# Side-chain replacements in a minibinder against DndE

The target is the DNA sulfur modification protein DndE from Pseudomonas.

Target sequence: MMIRTLHLSERAKEQLVRLKRLTGFRNWNVLCRWALCTSLSDPSPVSQQKIMTDSNVELSWAVLTGEWGEVYEQLLYERCELEGVEPSPDGMHELLIRHVHRGIGMLGAEIRGQGVSLMLRAAVGEPQ

Starting binder sequence: DKAKEFVKRIVKAFKSSSDANKEILKNLLKRMAFNPDKGSIFKAMSPKQRKQLAEVLGYTEEELEEILK

Predicted structure:
Amino acid sequence: MMIRTLHLSERAKEQLVRLKRLTGFRNWNVLCRWALCTSLSDPSPVSQQKIMTDSNVELSWAVLTGEWGEVYEQLLYERCELEGVEPSPDGMHELLIRHVHRGIGMLGAEIRGQGVSLMLRAAVGEPQ
Amino acid sequence: DKAKEFVKRIVKAFKSSSDANKEILKNLLKRMAFNPDKGSIFKAMSPKQRKQLAEVLGYTEEELEEILK
Repeated sequence: MMIRTLHLSERAKEQLVRLKRLTGFRNWNVLCRWALCTSLSDPSPVSQQKIMTDSNVELSWAVLTGEWGEVYEQLLYERCELEGVEPSPDGMHELLIRHVHRGIGMLGAEIRGQGVSLMLRAAVGEPQ
Repeated sequence: DKAKEFVKRIVKAFKSSSDANKEILKNLLKRMAFNPDKGSIFKAMSPKQRKQLAEVLGYTEEELEEILK
């Protein structure tokens, strides 16, 4: 079962434009995947306040997830159960929207707290 | 199936792990975000990173490699 196309709010688009400039990443899909994973790493339930997806930015599921689609879908499924949302296509799509949008805000806060250089080392194939 | 089990272990580990183990899990998710193709995530990890991740998720390193290749 495929998750529907992700549409972003105008505020999220503006936040992503700033993130792209600060991080040097060229692709919305990398930042949106990172945002999704960042928010899903936070155990706090995401707000149920309605998000108006009113921007011209959209990413198909295939563009968003690459070869990890089954894993991201299952992450959303499990997250629905944790947050008491029906793990239907509608429920998983709703959580996708909410977690990506929260994650974009969380990435912005991380940059303010830790700086771009430290954040990039943590995010991109770090040496060890 | 393997994807479902993998995700269940990730979710369970996030609920119960120390801050250090949560950072290991966050790094895994970041690697997935930056590597949309599966092929090289395990190879890009140091031996220490592989061992730590496998232990956190309850896999052998061989099982973890199979999931991430």

Nothing was measured in the laboratory; all structures and effects on binding are computed.

## Step 1: M32Y and F34I

M32Y with F34I is predicted to weaken binding greatly. In the parent sequence, M32 lies against target W68 and V71, and F34 nestles among target F25, V30, W34 and A123. The variant cannot be placed reliably, so the responsible replacement is unclear, and both are dropped.

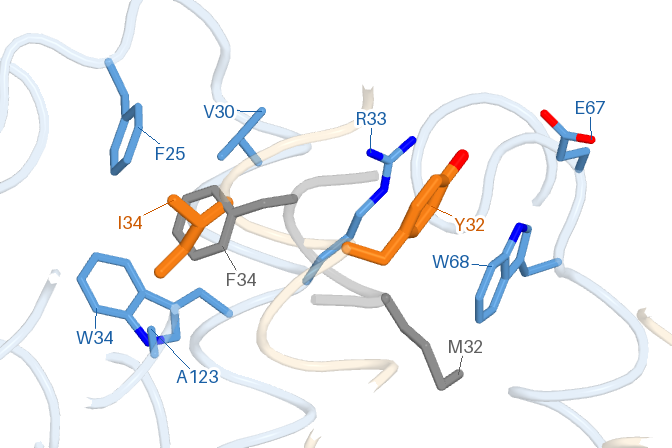
F34I and M32Y near target F25, W34 and W68, with old side chains gray, new ones orange and target residues blue. These views use one predicted model apiece and draw its polar contacts as dashes; the text counts only contacts that most of the models share.

## Step 2: L29F and L68F

L29F and L68F give a predicted gain. Binder L29 touches target C37, whereas the larger F29 also reaches target S41 and L75, plausibly filling spare room. Binder F68 meets target W68 as the leucine did, and binder M32 loses target V71. Neither replacement is isolated, and both enter the parent sequence.

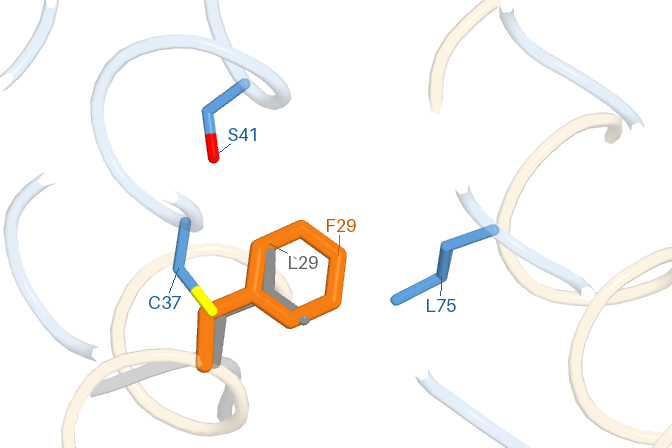
L29F beside target C37, S41 and L75.

## Step 3: A3W, F6R and F29T

Predicted affinity decreases sharply with A3W, F6R and F29T, which are discarded. Binder A3 borders target E70, F6 rests on target V71, and F29 spans target C37, S41 and L75. No dependable pose emerges, though losing both phenyl rings probably costs hydrophobic packing.

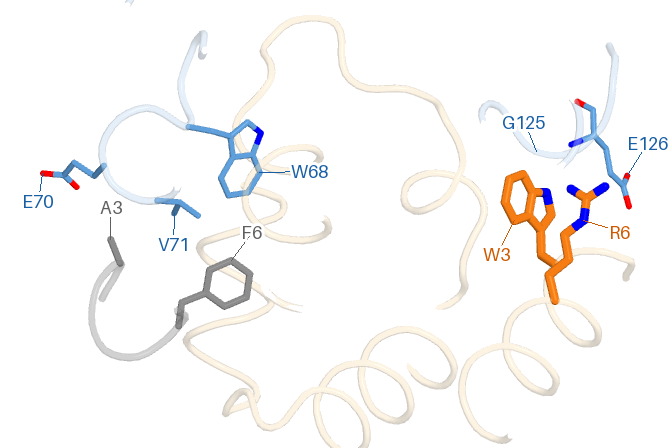
A3W and F6R, overlaid on the parent's pose, near target W68, E70 and V71.

## Step 4: F6M and K26R

The F6M, K26R variant is a poorer predicted binder and is not kept. Binder R26 touches target S41 just as the lysine did. Flexible M6 gives up the ring's steady contact with target V71, a possible cause, although binder M32 regains that valine.

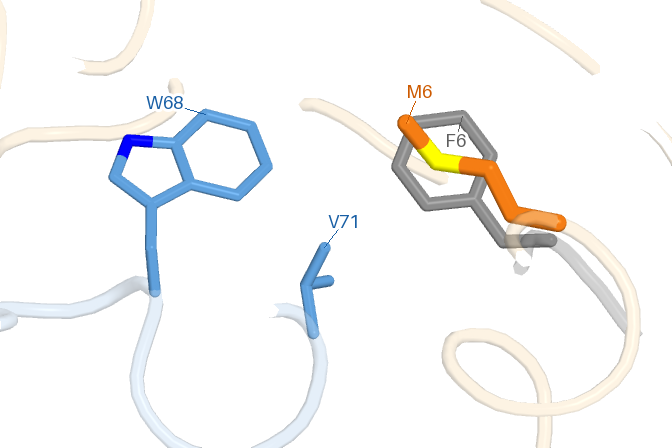
F6M near target W68 and V71.

## Step 5: K30F, F34I and I41R

K30F, F34I and I41R rank far worse, leaving the parent sequence unchanged. Binder F30 extends the lysine's contact with target A123 to F25, W34, L120 and V124. However, binder I34 retains only F25 of its target neighbours, and binder R41 lets go of target W68. Binder N35 loses its backbone hydrogen bond to that tryptophan, and D37 parts from target E67. The added packing apparently cannot offset these losses.

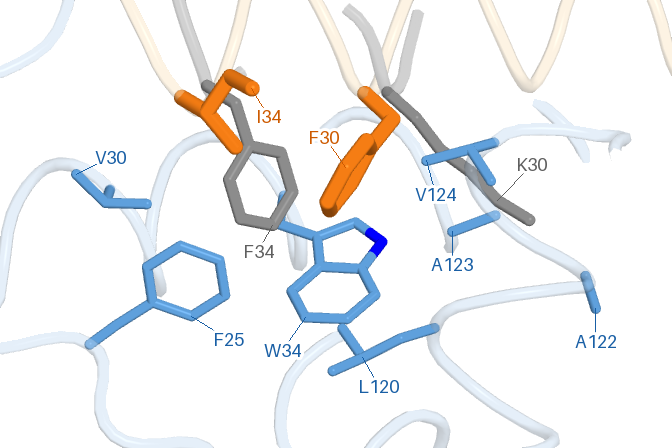
F34I and K30F among target F25, V30, W34, L120, A123 and V124.

## Step 6: A33M and K38E

A large predicted loss follows A33M and K38E, and neither is retained. Binder A33 fits against target R33 and W34, with a backbone hydrogen bond to R33. Binder K38 makes a backbone hydrogen bond to target E67 and touches target W68. The new pose is uncertain; methionine may be too large, and glutamate may repel E67.

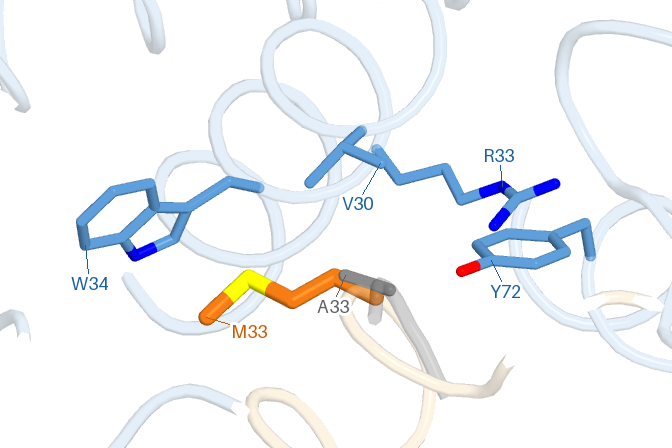
A33M near target V30, R33, W34 and Y72.

## Step 7: K38R and F68Q

K38R with F68Q ranks far worse and is set aside. Both original side chains lean on target W68, and no trustworthy pose shows what the new ones do. Arginine preserves the charge near target E67 but changes shape, while polar glutamine may cover the tryptophan poorly.

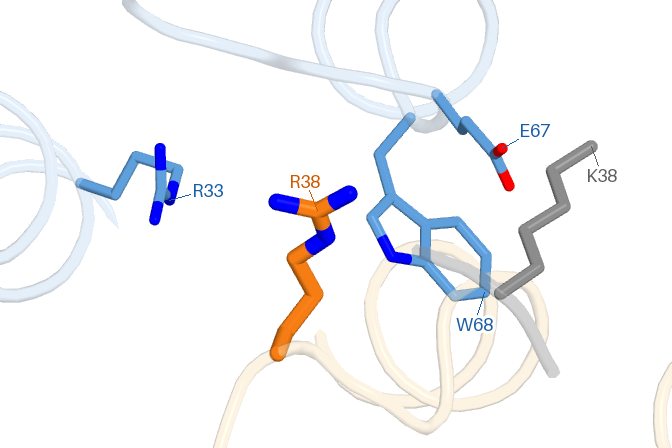
K38R, overlaid on the parent's pose, near target R33, E67 and W68.

## Step 8: K8E, F34L and D37E

K8E, F34L and D37E are predicted to weaken binding severely and are dropped. Binder K8 only grazes target E78, and D37 sits by the similarly charged target E67. The variant's placement is unresolved, but it puts acids near both glutamates and removes the binder ring between target F25 and W34, any of which could matter.

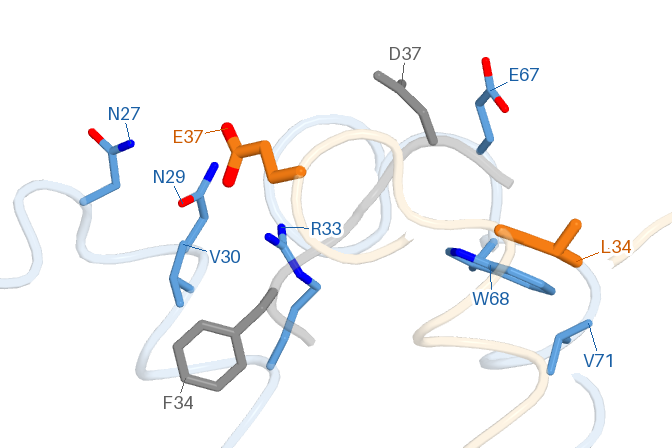
F34L and D37E, overlaid on the parent's pose, near target V30, R33, E67 and W68.

## Step 9: F14G, F29L and P36Q

With F14G, F29L and P36Q, predicted affinity decreases steeply, so the parent sequence stands. Binder G14 abandons target S41, and L29 again touches only target C37. Binder Q36 keeps the main-chain hydrogen bond with target E67 but loses the proline's packing against target R33. Binder M32, F34 and N35 also shed contacts, suggesting widespread loosening.

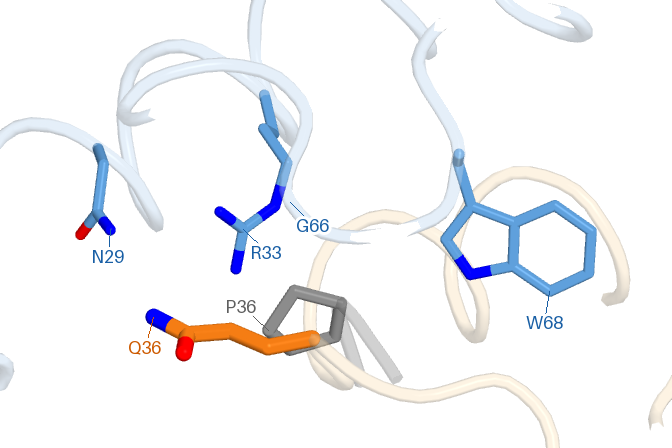
P36Q near target N29, R33, G66 and W68.

## Step 10: F29W and D37F

F29W and D37F make a much poorer predicted binder and are not adopted. D37F removes a negative charge beside target E67, seemingly a benefit, while F29W enlarges the ring facing target C37, S41 and L75. Tryptophan may not fit there, but the model offers no reliable pose to check.

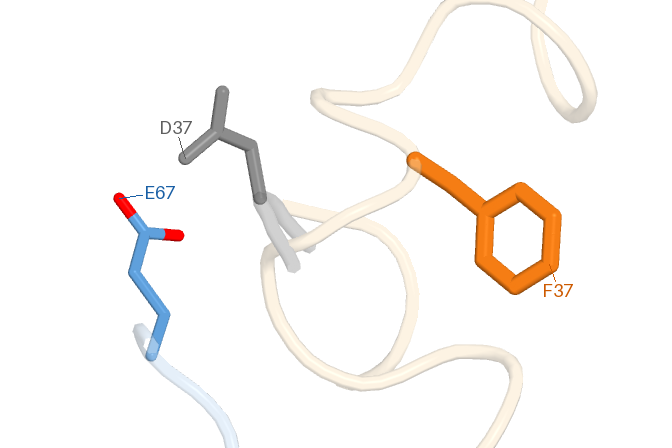
D37F, overlaid on the parent's pose, beside target E67.

## Step 11: M32Y and A33W

M32Y paired with A33W brings a large predicted loss, and both are discarded. Binder M32 lies against target W68 and Y72, and A33 against target R33 and W34. The variant docks ambiguously, perhaps because neighbouring bulky rings crowd this close-fitting stretch of the binder's second helix.

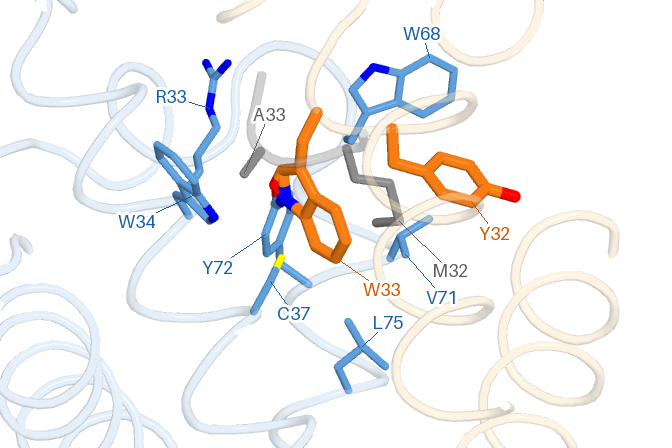
A33W and M32Y near target R33, W34, W68 and Y72.

## Step 12: A33L and K38M

The A33L, K38M variant ranks far worse and is not kept. Leucine adds bulk facing target R33 and W34, and methionine removes the positive charge beside target E67. The pose is again doubtful, consistent with limited room at binder position 33, although K38M could contribute.

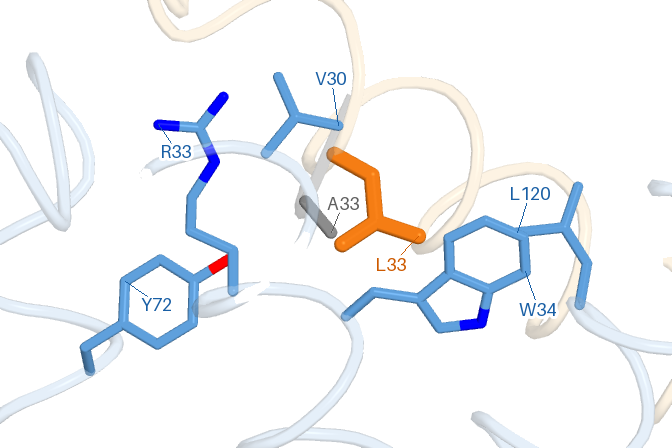
A33L near target V30, R33, W34 and Y72.

## Step 13: V7I, F34R and I41L

V7I, F34R and I41L are predicted to weaken binding greatly and go no further. Binder V7 contacts target V71, Q74, L75 and E78, and I41 contacts target W68; both stay aliphatic. No credible pose results, but a charge in the hydrophobic site of binder F34 is a likely liability.

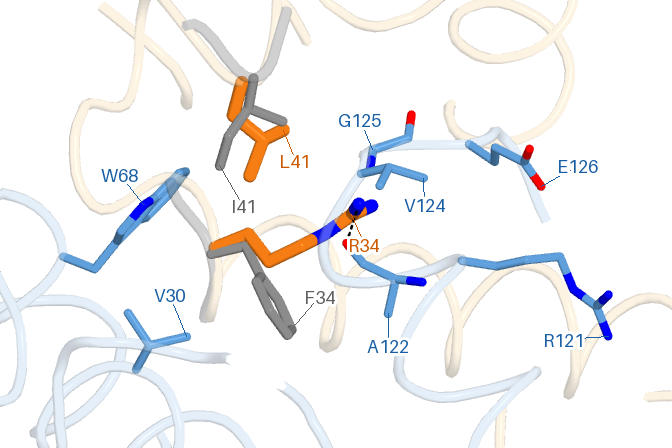
F34R and I41L near target V30, W68, A122 and V124.

## Step 14: V7A and I41V

Predicted affinity increases with V7A and I41V, which join the parent sequence. Binder A7 keeps target Q74 and L75 but releases V71 and E78, while V41 still meets target W68. Binder I10, K15 and F29 gain target L75, L82 and L40, respectively, and binder D37 is no longer close to the charge of target E67. The smaller side chains may let the helices settle more snugly.

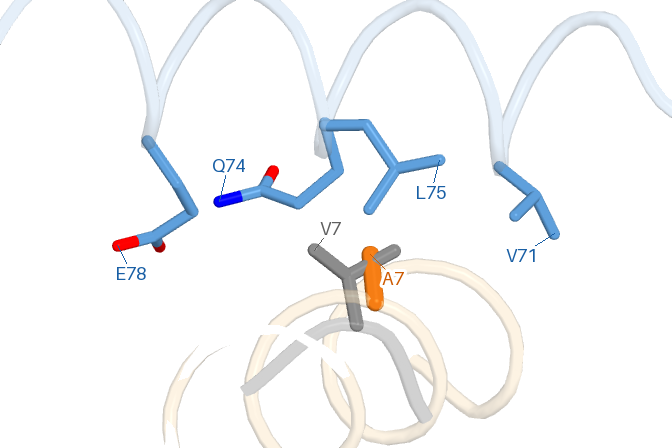
V7A facing target V71, Q74, L75 and E78.

## Step 15: F29I and V41Y

F29I with V41Y is a far poorer predicted binder and is set aside. Binder I29 holds target C37 but loses L40, S41 and L75, probably for lack of reach. Binder Y41 still touches target W68, and M32 regains target V71, but the like charges of binder D37 and target E67 approach again.

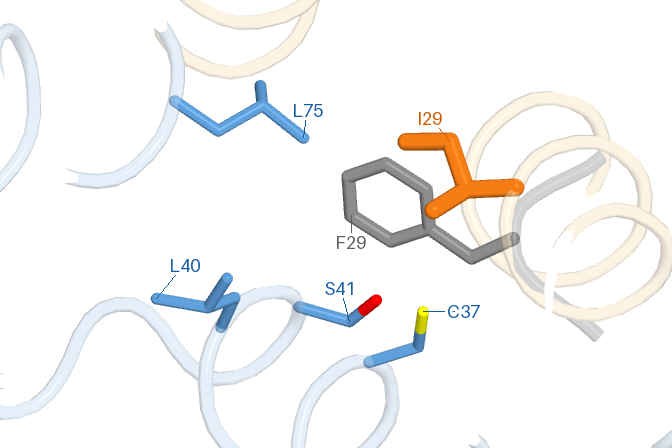
F29I beside target C37, L40, S41 and L75.

## Step 16: K4R, F14Q and E23A

K4R, F14Q and E23A are predicted to strengthen binding and are carried forward. Where binder F14 rested on target S41, Q14 hydrogen-bonds to the backbone of target L40 and S41, suggesting that this helix end suits an amide. Binder R4 retains target Q74, and position 23 makes no lasting contact either way. Binder K8, V11 and A33 gain target E78, L82 and C37, respectively. No replacement can be credited alone.

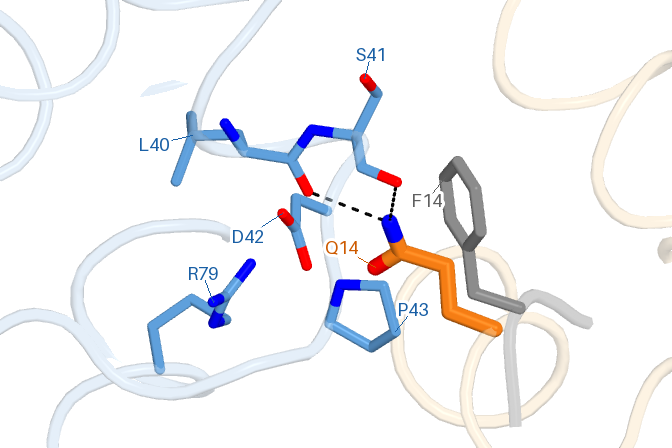
F14Q near target L40, S41, D42 and P43.

## Step 17: F29M, R31P and M32L

F29M, R31P and M32L produce a large predicted loss and are dropped. Binder M29 keeps only target C37, and Q14 loses its bond to target S41. Binder L32 preserves contact with target W68 and Y72. Binder position 31 merely brushes the target before and after, but proline may distort its helix.

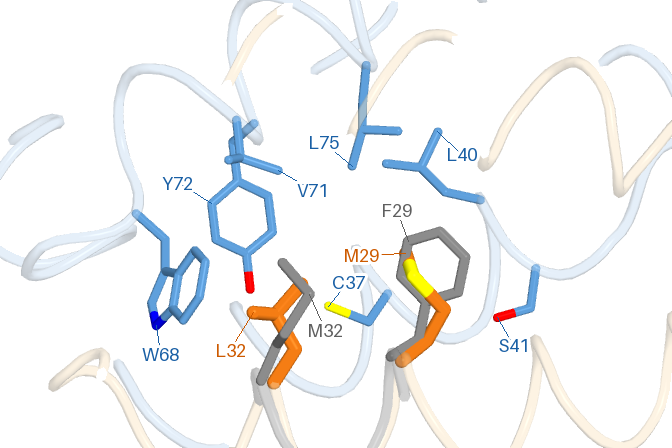
F29M and M32L near target C37, L40, S41, W68 and Y72.

## Step 18: F34L and P36E

F34L and P36E rank far worse, and the parent sequence stands. Binder E36 forms a salt bridge with target R33 and keeps the main-chain bond with target E67. Binder L34 retains target W34 and A123 and adds V124, but loses F25 and V30; binder Q14 loses its bond to target S41. The salt bridge seemingly cannot repay these losses.

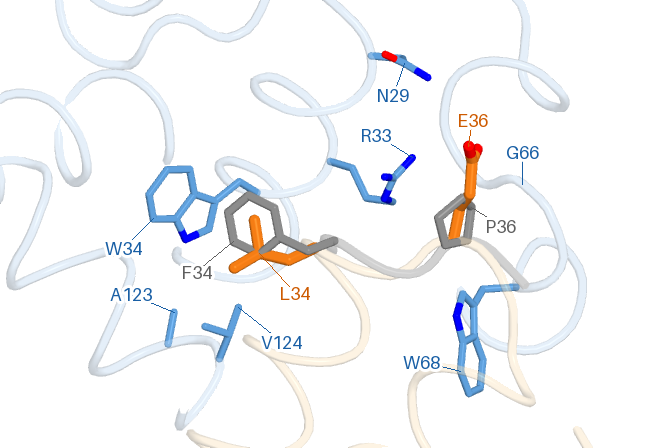
F34L and P36E near target R33, W34, A123 and V124.

## Step 19: A3I and Q14M

A3I with Q14M is predicted to weaken binding and is not retained. Binder I3 adds target Q74 to the alanine's contacts with E70 and V71. Binder M14 touches target S41 but lacks the glutamine's hydrogen bonds, whose loss probably outweighs the extra packing.

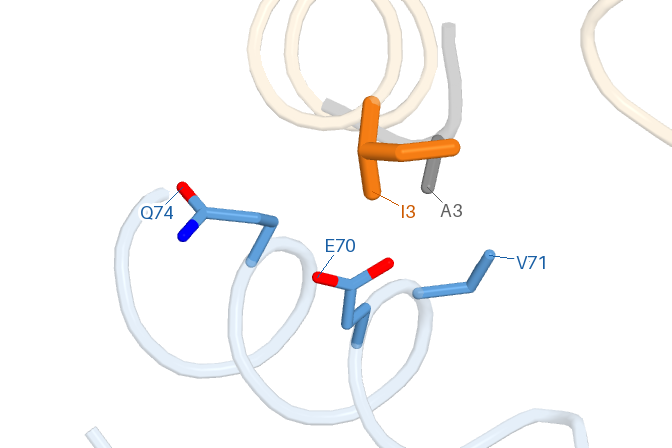
A3I beside target E70, V71 and Q74.

## Final design and target preferences

The best design comes from step 16 and carries K4R, V7A, F14Q, E23A, L29F, I41V and L68F. It is a far better predicted binder than the start, with a confidently modelled interface.

Final binder sequence: DKAREFAKRIVKAQKSSSDANKAILKNLFKRMAFNPDKGSVFKAMSPKQRKQLAEVLGYTEEELEEIFK

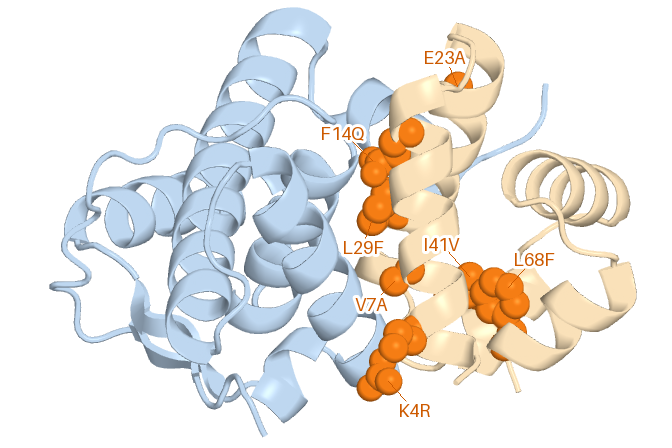
The final complex, with the target pale blue, the binder pale orange and side chains differing from the start as orange spheres.

These preferences are inferred from replacements made in groups. The predictions favor phenylalanine at binder position 29, against target C37, L40, S41 and L75, and at position 34, among target F25, V30, W34 and A123. Between them, binder position 33 appears to need a residue as small as alanine.

Target W68 is best covered by binder M32, K38, V41 and F68, with binder N35, P36 and K38 making backbone hydrogen bonds to target E67 and W68. On the binder's first helix, the predictions favor a ring at position 6 against target V71, a small residue at 7, and glutamine at 14 to bond with the backbone of target L40 and S41.

They disfavor bulk at binder positions 32 and 33, replacement of F29, F34 or K38, charges at hydrophobic contacts, and proline within the second helix. Added contacts, even a salt bridge, bring no predicted gain in variants that also give up these anchors.